# Side chains of a minibinder against cyclic pyranopterin monophosphate synthase

The target is bacterial cyclic pyranopterin monophosphate synthase.

Target sequence: MRLKHTRKQIHGMVDISGKSETTRTAVAASRIQFTPEAFKTLIDEGSPKGDVLETAKIAGIMAAKSTPSIIPMCHPLELSKVQVTFEVDKKALAVVARAEVVCLGRTGVEMEALTAAAAAALTIYDMMKWKDKGMIISEIKLLSKSGGKSGDYHRT

Starting binder sequence: DALEAEIRRLKDELQALVDSGKATKEELKEQRDKLIHVISKFLDENNGGISPEMDRIIYFVLAVKR

Structure prediction before any mutation:
């Protein structure tokens, strides 16, 4: 008896030739968790490298624009909007980065939003690692997307 | 526009401070943060396209170390 082994086909970029141009929006988040000492330092002193959250915002925006160079299966896109904001959770000792990306195009921008949120968290880590290398980046996740034919997504 | 002009001015000031070789860590951080804040405002208002000049200035400020 011969075993059938179906090789999993891996495609590069998704074929978008038949899709309509629409306004595509995606929102993603990431979370960075601190030890108590590192969190207190973030709030009270910041980083010797500069303003932590403003630097992370800019890095996230630039990362969204560079997503095809980071995630090789993503189409190059001209993004209409990239917004990165932060929520500081003093009870959980965490910072949540939120990235919203908008594009007029034929494919969604969820990878751009995810990349922006992740890069913002990585930048916070880099700027605070002089204090604590034990910070944990987690919960890199899509919150919502809209504008595609398959319908909207909203995380519950 | 006014934000781009301010970014160019602050970039020139930061470049001069870096080139002097005499800036303290605090002076570099302060000047870097001034430029970062104006760039942040510029990006909030000018999301779509970033000119090659603005792109170079953004990467310059991100690369400035203490």
């Amino acid at each position: 008896m011969r075993l059938k082994h179906t090789r999993k086909q891996i495609h590069g970029m998704v074929d978008i030739s038949g899709k309509s141009e629409t306004t595509r929006t995606a929102v993603a988040a990431s979370r960075i968790q601190f030890t108590p000492e590192a969190f207190k330092t973030l709030i009270d002193e910041g980083s010797p490298k500069g303003d932590v959250l403003e630097t992370a915002k800019i890095a996230g925006i630039m990362a969204a624009k560079s997503t095809p160079s980071i995630i090789p299966m993503c189409h190059p896109l001209e993004l209409s909007k990239v917004q990165v904001t932060f929520e500081v959770d003093k009870k959980a000792l965490a910072v949540v980065a939120r990235a919203e990306v908008v594009c007029l195009g034929r494919t969604g921008v969820e990878m751009e939003a995810l990349t922006a949120a992740a890069a913002a968290a990585l930048t916070i880590y880099d700027m605070m690692k002089w204090k604590d290398k034990g910070m944990i980046i987690s919960e890199i996740k899509l919150l919502s997307k809209s504008g595609g034919k398959s319908g909207d997504y909203h995380r519950t | 526009d006014a934000l781009e002009a301010e970014i160019r001015r602050l970039k020139d000031e930061l470049q001069a401070l870096v080139d002097s070789g005499k800036a303290t860590k605090e002076e570099l951080k302060e000047q870097r943060d001034k430029l970062i804040h104006v760039i942040s405002k510029f990006l909030d208002e000018n999301n779509g396209g970033i000119s090659p000049e603005m792109d170079r200035i953004i990467y310059f400020v991100l690369a400035v170390k203490r």

Every structure and every effect on binding described here comes from a computer prediction, not a measurement.

## Helix 2 and the loop after it

Step 1. In helix 2 of the binder, S40 hydrogen-bonds to the target's E54 and K57. What does the swap S40Q do?

Result: Predicted binding is far weaker. The binder can no longer be placed reliably on the target, so its new contacts are unknown. Glutamine is probably too long for a space that suits serine. The starting design remains the incumbent, the best so far and the basis for the next swap.

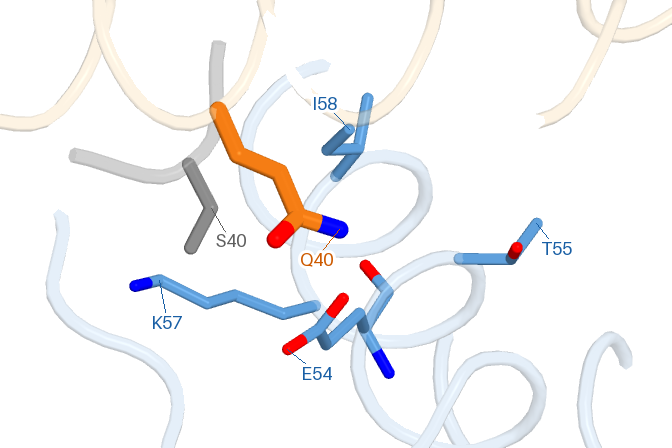
S40Q beside target E54, T55, K57 and I58, with the old side chain gray, the new one orange and target residues blue. Here and below, any dashes link polar atoms that lie close in one sampled model; some don't hold up in repeat predictions, and the text doesn't count them.

Step 2. The binder's G49, in the loop between helices 2 and 3, has no consistent contact with the target. How does G49M fare?

Result: The modelled interface improves, and G49M is carried forward. Methionine lies against target L79, S80 and K81, and binder N47 gains a backbone-to-backbone hydrogen bond with target V82. This added grip seems to outweigh the loss of contacts at binder H37 and L62.

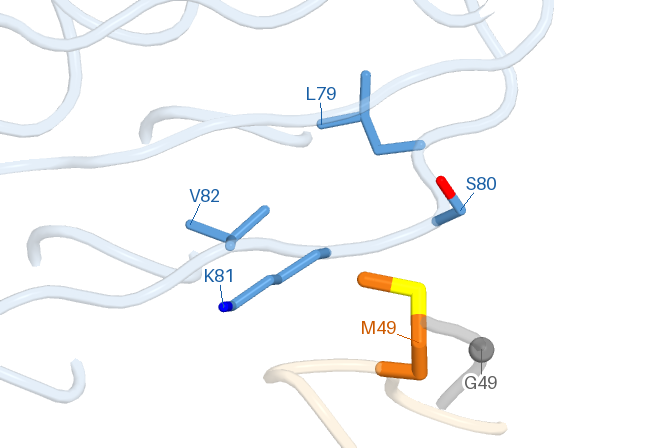
G49M with target L79, S80, K81 and V82, the old binder overlaid on the new pose.

Step 3. Binder D44, in helix 2, forms a salt bridge with target K57. What follows from D44L?

Result: The design ranks worse, so D44 stays. Leucine finds no lasting partner, and binder S40 also loses its hydrogen bond to target K57, although binder H37 regains its contacts. The target's lysine likely needs an opposite charge here.

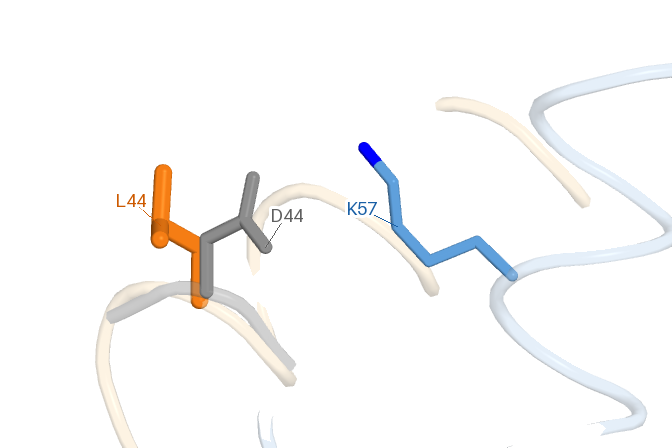
D44L shown with target K57.

Step 4. The binder's loop residue M49 rests on target L79, S80 and K81. What is the effect of M49S?

Result: Predicted affinity is lower, and the incumbent keeps M49. Serine only grazes target E78 and L79, and the backbone-to-backbone bond between binder N47 and target V82 disappears. Contacts gained by binder R32, Y59 and L62 do not compensate. Like glycine, serine appears to lack the nonpolar reach to anchor this loop.

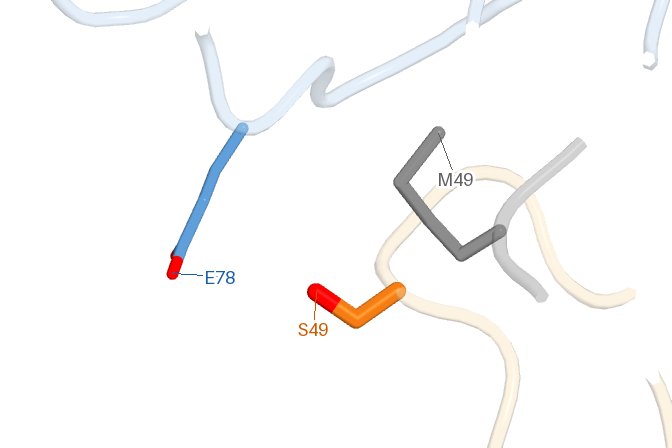
M49S near target E78, with the old binder superimposed on the new pose.

## The binder's C-terminus and the flanks of the site

Step 5. R66, the binder's last residue, leans against K49 in a target loop. What happens with R66L?

Result: This swap is predicted to improve binding and joins the incumbent. Leucine touches the same lysine, while binder H37 recovers its hydrogen bond to target D51 and its contact with E54. Plausibly, leucine covers the lysine's hydrocarbon stem without bringing a second positive charge close.

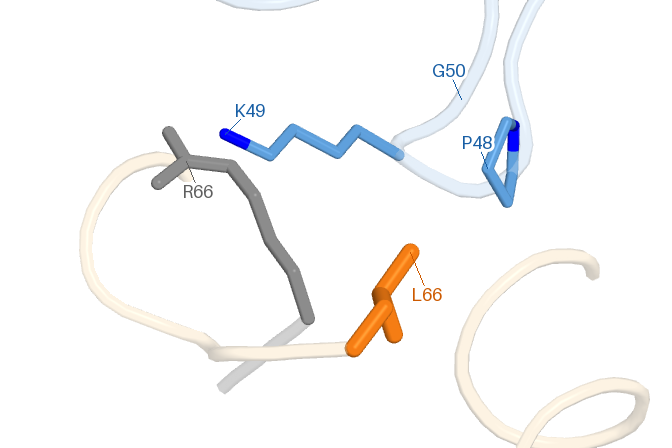
R66L alongside target P48, K49 and G50.

Step 6. From helix 2, binder R32 donates a hydrogen bond to the backbone of target K49. How does R32S compare?

Result: The modelled interface deteriorates, and R32 is retained. Serine makes no persistent contact, presumably because it is too short to span the gap to the target loop.

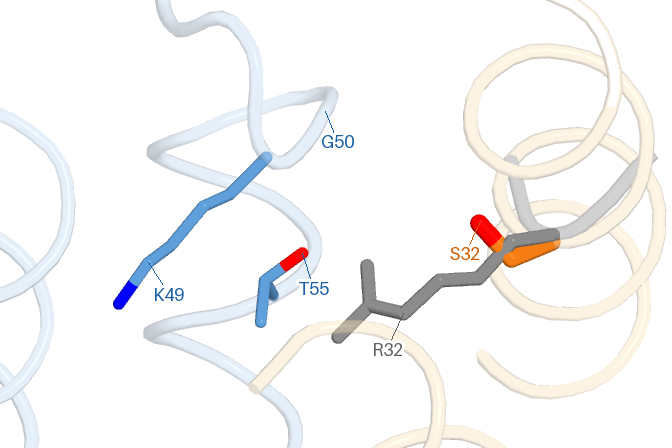
R32S with target K49, G50 and T55.

Step 7. Binder K29, also in helix 2, lies along target P48 and G50 and hydrogen-bonds to the backbone of S47. What does K29V do?

Result: The ranking is about the same, so the incumbent stands. Valine settles against target K49, and binder R32 loses its bond to that residue's backbone. A nonpolar contact can apparently stand in for what lysine supplies.

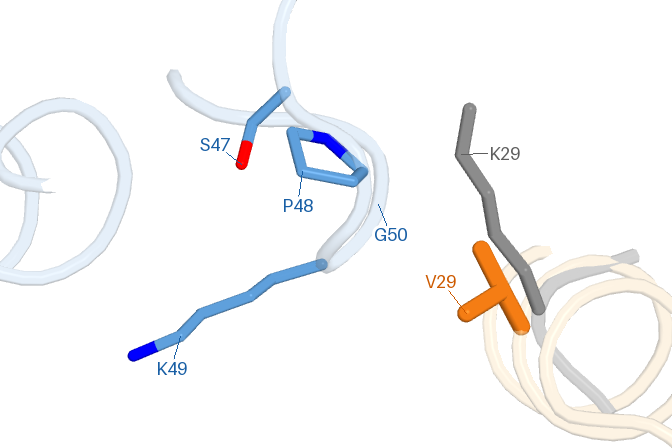
K29V next to target S47, P48, K49 and G50.

Step 8. At the binder's C-terminus, L66 touches target K49. What comes of L66V?

Result: Predicted affinity hardly moves, and L66 stays. Valine keeps the contact, which suggests that an uncharged, nonpolar side chain matters more here than its exact size.

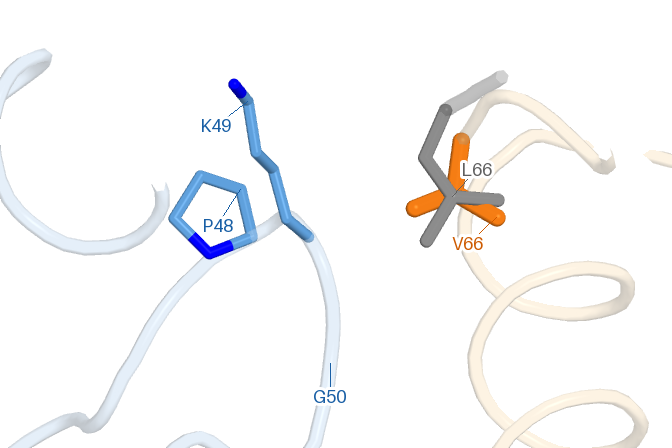
L66V beside target P48, K49 and G50.

Step 9. In binder helix 2, H37 hydrogen-bonds to target D51 and sits against E54. How does H37K fare?

Result: Predicted binding is essentially unchanged, and the swap is not adopted. Despite the two nearby acids, lysine holds no stable contact with the target. The histidine's contacts, which have come and gone in earlier steps, probably contribute little.

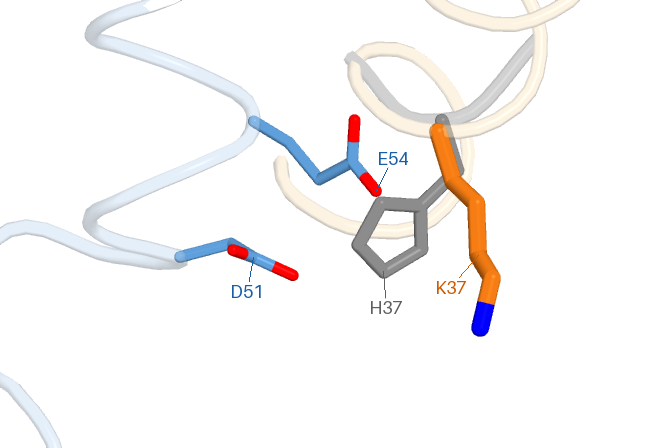
H37K shown with target D51 and E54.

Step 10. N47, in the binder's connecting loop, contacts target K81 and pairs its backbone with that of target V82. What is the effect of N47D?

Result: The design ranks about level with the incumbent, which keeps N47. Aspartate preserves both interactions, as one might expect from its similar shape and a bond that uses only backbone atoms. Its charge brings no evident benefit beside the lysine.

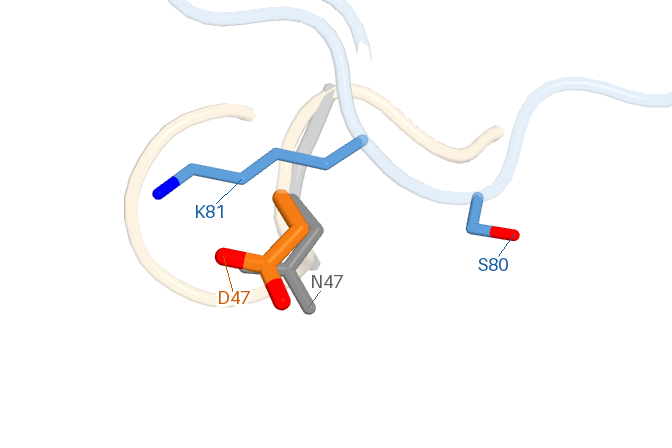
N47D near target S80 and K81.

Step 11. Binder K29 still meets target P48 and G50 and bonds to the backbone of S47. What happens with K29Q?

Result: The swap is predicted to impair binding and is dropped. Glutamine merely brushes those residues, and binder D33 stops nestling against target G50 and D51. Since valine is tolerated, lost charge alone is an unlikely cause. The polar amide may fit this loop less well than valine or lysine's hydrocarbon stem.

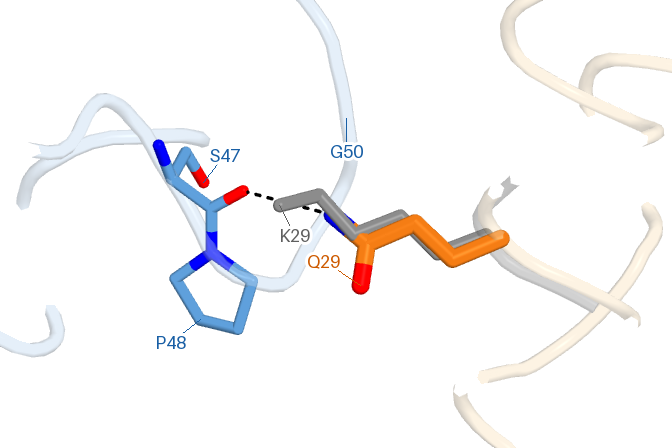
K29Q with target S47, P48 and G50.

Step 12. And what if binder K29, with those same contacts to target S47, P48 and G50, becomes acidic through K29E?

Result: Predicted binding is weaker, leaving K29 in place. Glutamate scarcely reaches target P48, and binder D33 loses both its packing on the target loop and its hydrogen bond to the D51 backbone. Binder H37 and S40 gain contacts with target E54, to no avail. Again a polar tip seems to displace useful nonpolar contact, perhaps with added repulsion from target D51.

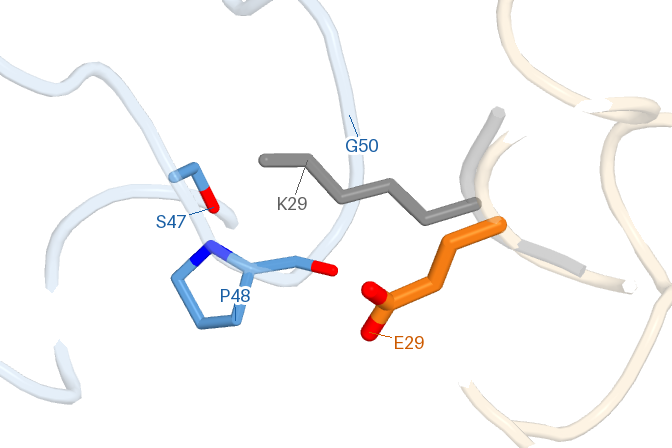
K29E alongside target S47, P48 and G50.

## The connecting loop and the central helices

Step 13. In the incumbent, the binder's loop residue I50 rests against target M62. What does I50G do?

Result: The design ranks better and becomes the incumbent. Glycine itself only skims target K65, but other binder residues gain: M49 reaches target V82, D55 meets target M62, and Y59 hydrogen-bonds to target S66. Removing a bulky, branched side chain may let the loop and helix 3 settle more closely onto the target.

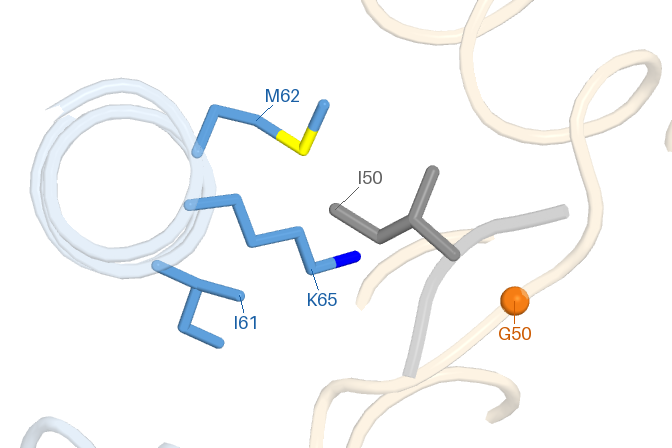
I50G beside target I61, M62 and K65.

Step 14. L62, in binder helix 3, makes a nonpolar contact with target I58. How does L62R compare?

Result: Predicted affinity is lower, so L62 is kept. Arginine gives up that contact for a faint one with target M62, and binder Y59 loses its bond to target S66. A charged group is probably a poor match for this hydrophobic patch.

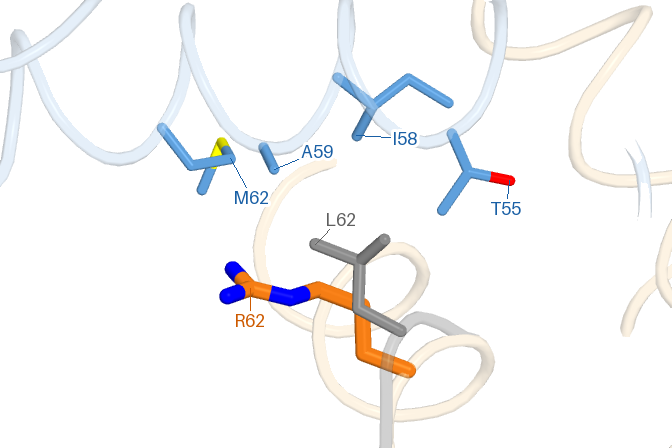
L62R with target T55, I58, A59 and M62.

Step 15. With glycine now at binder position 50, N47 still touches target K81 and shares a backbone bond with V82. What does N47D do in this setting?

Result: Once more the modelled interface is about as good as before, and N47 remains. Aspartate retains both interactions, so the altered loop seems equally indifferent to amide or acid here.

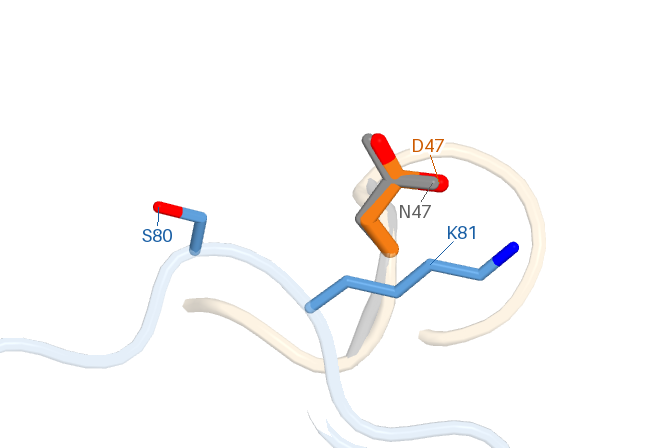
N47D shown with target S80 and K81.

Step 16. In helix 2, binder I36 sits against target E54 and I58. What follows from I36K?

Result: The modelled interface deteriorates, and the swap is set aside. Lysine trades that packing for hydrogen bonds to target T55 and the K49 backbone. Binder H37 and S40 gain contacts with target E54, but binder K29 and D33 lose part of their hold on the target loop. The new polar bonds likely cannot repay the lost packing and the cost of partly burying a charge.

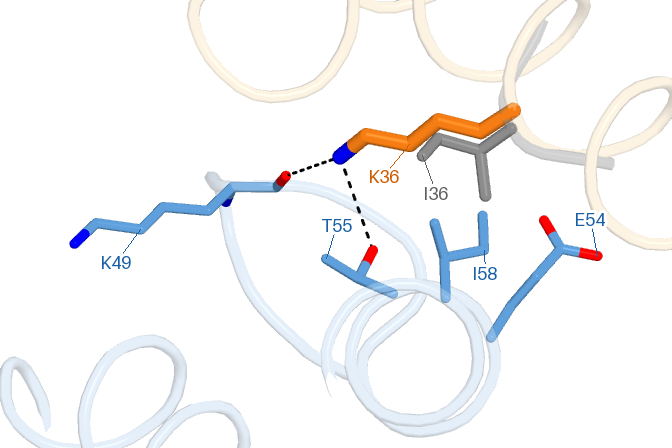
I36K among target K49, E54, T55 and I58.

Step 17. Starting again from binder I36 and its contacts with target E54 and I58, how does I36V fare?

Result: There is no appreciable change in predicted binding, and I36 stays. Valine touches the same target residues, suggesting that a branched nonpolar side chain suffices even when it is one carbon smaller.

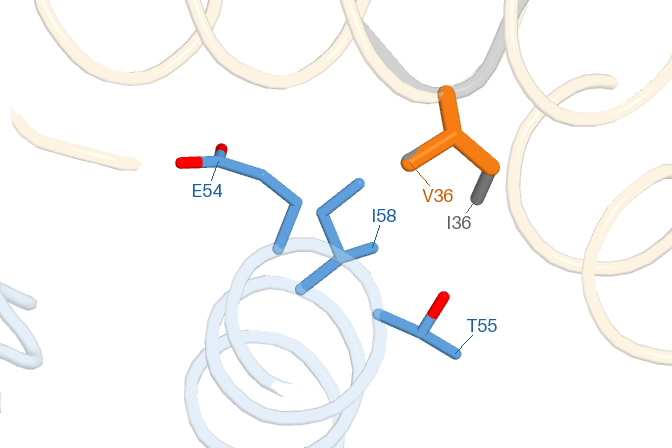
I36V next to target E54, T55 and I58.

## The interface as a whole

The best design overall carries G49M, I50G and R66L. It ranks far better than the start, and its interface is predicted with confidence.

Final binder sequence: DALEAEIRRLKDELQALVDSGKATKEELKEQRDKLIHVISKFLDENNGMGSPEMDRIIYFVLAVKL

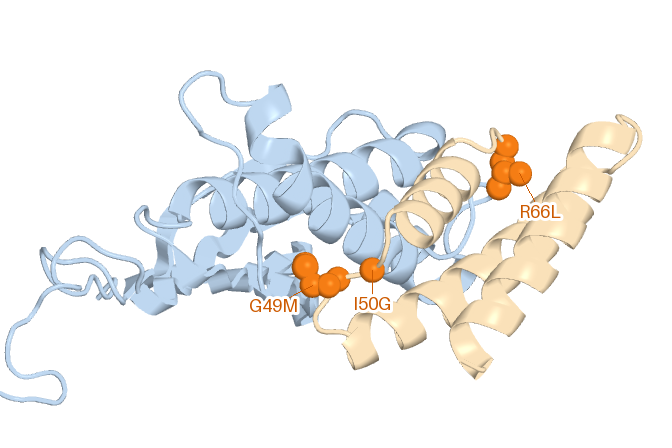
The whole final complex, with the target pale blue, the binder pale orange and the side chains that differ from the start as orange spheres.

What does this target want from a binder?

At the centre, the predictions favor nonpolar cover for the target helix bearing I58, I61 and M62. Binder I36, I39, L43, I58, Y59 and L62 supply it, though only positions 36 and 62 are tested by swaps. Valine serves at 36, while lysine there and arginine at 62 are best avoided. Beside this patch, target E54 and K57 are best met by a small hydrogen-bonding serine at binder position 40 and an acid at 44. Leucine at 44 is disfavored, and glutamine at 40 brings the largest predicted loss.

Along target L79 to V82, the predictions favor a long nonpolar side chain at binder position 49, methionine rather than glycine or serine, with glycine next to it at 50. Binder position 47 makes its backbone bond as either asparagine or aspartate.

At the target loop from S47 to D51, they favor arginine's reach at binder position 32 and leucine or valine over arginine at 66. Binder position 29 does better with lysine or valine than with glutamine or glutamate, both of which loosen the neighboring D33 from the target in the models.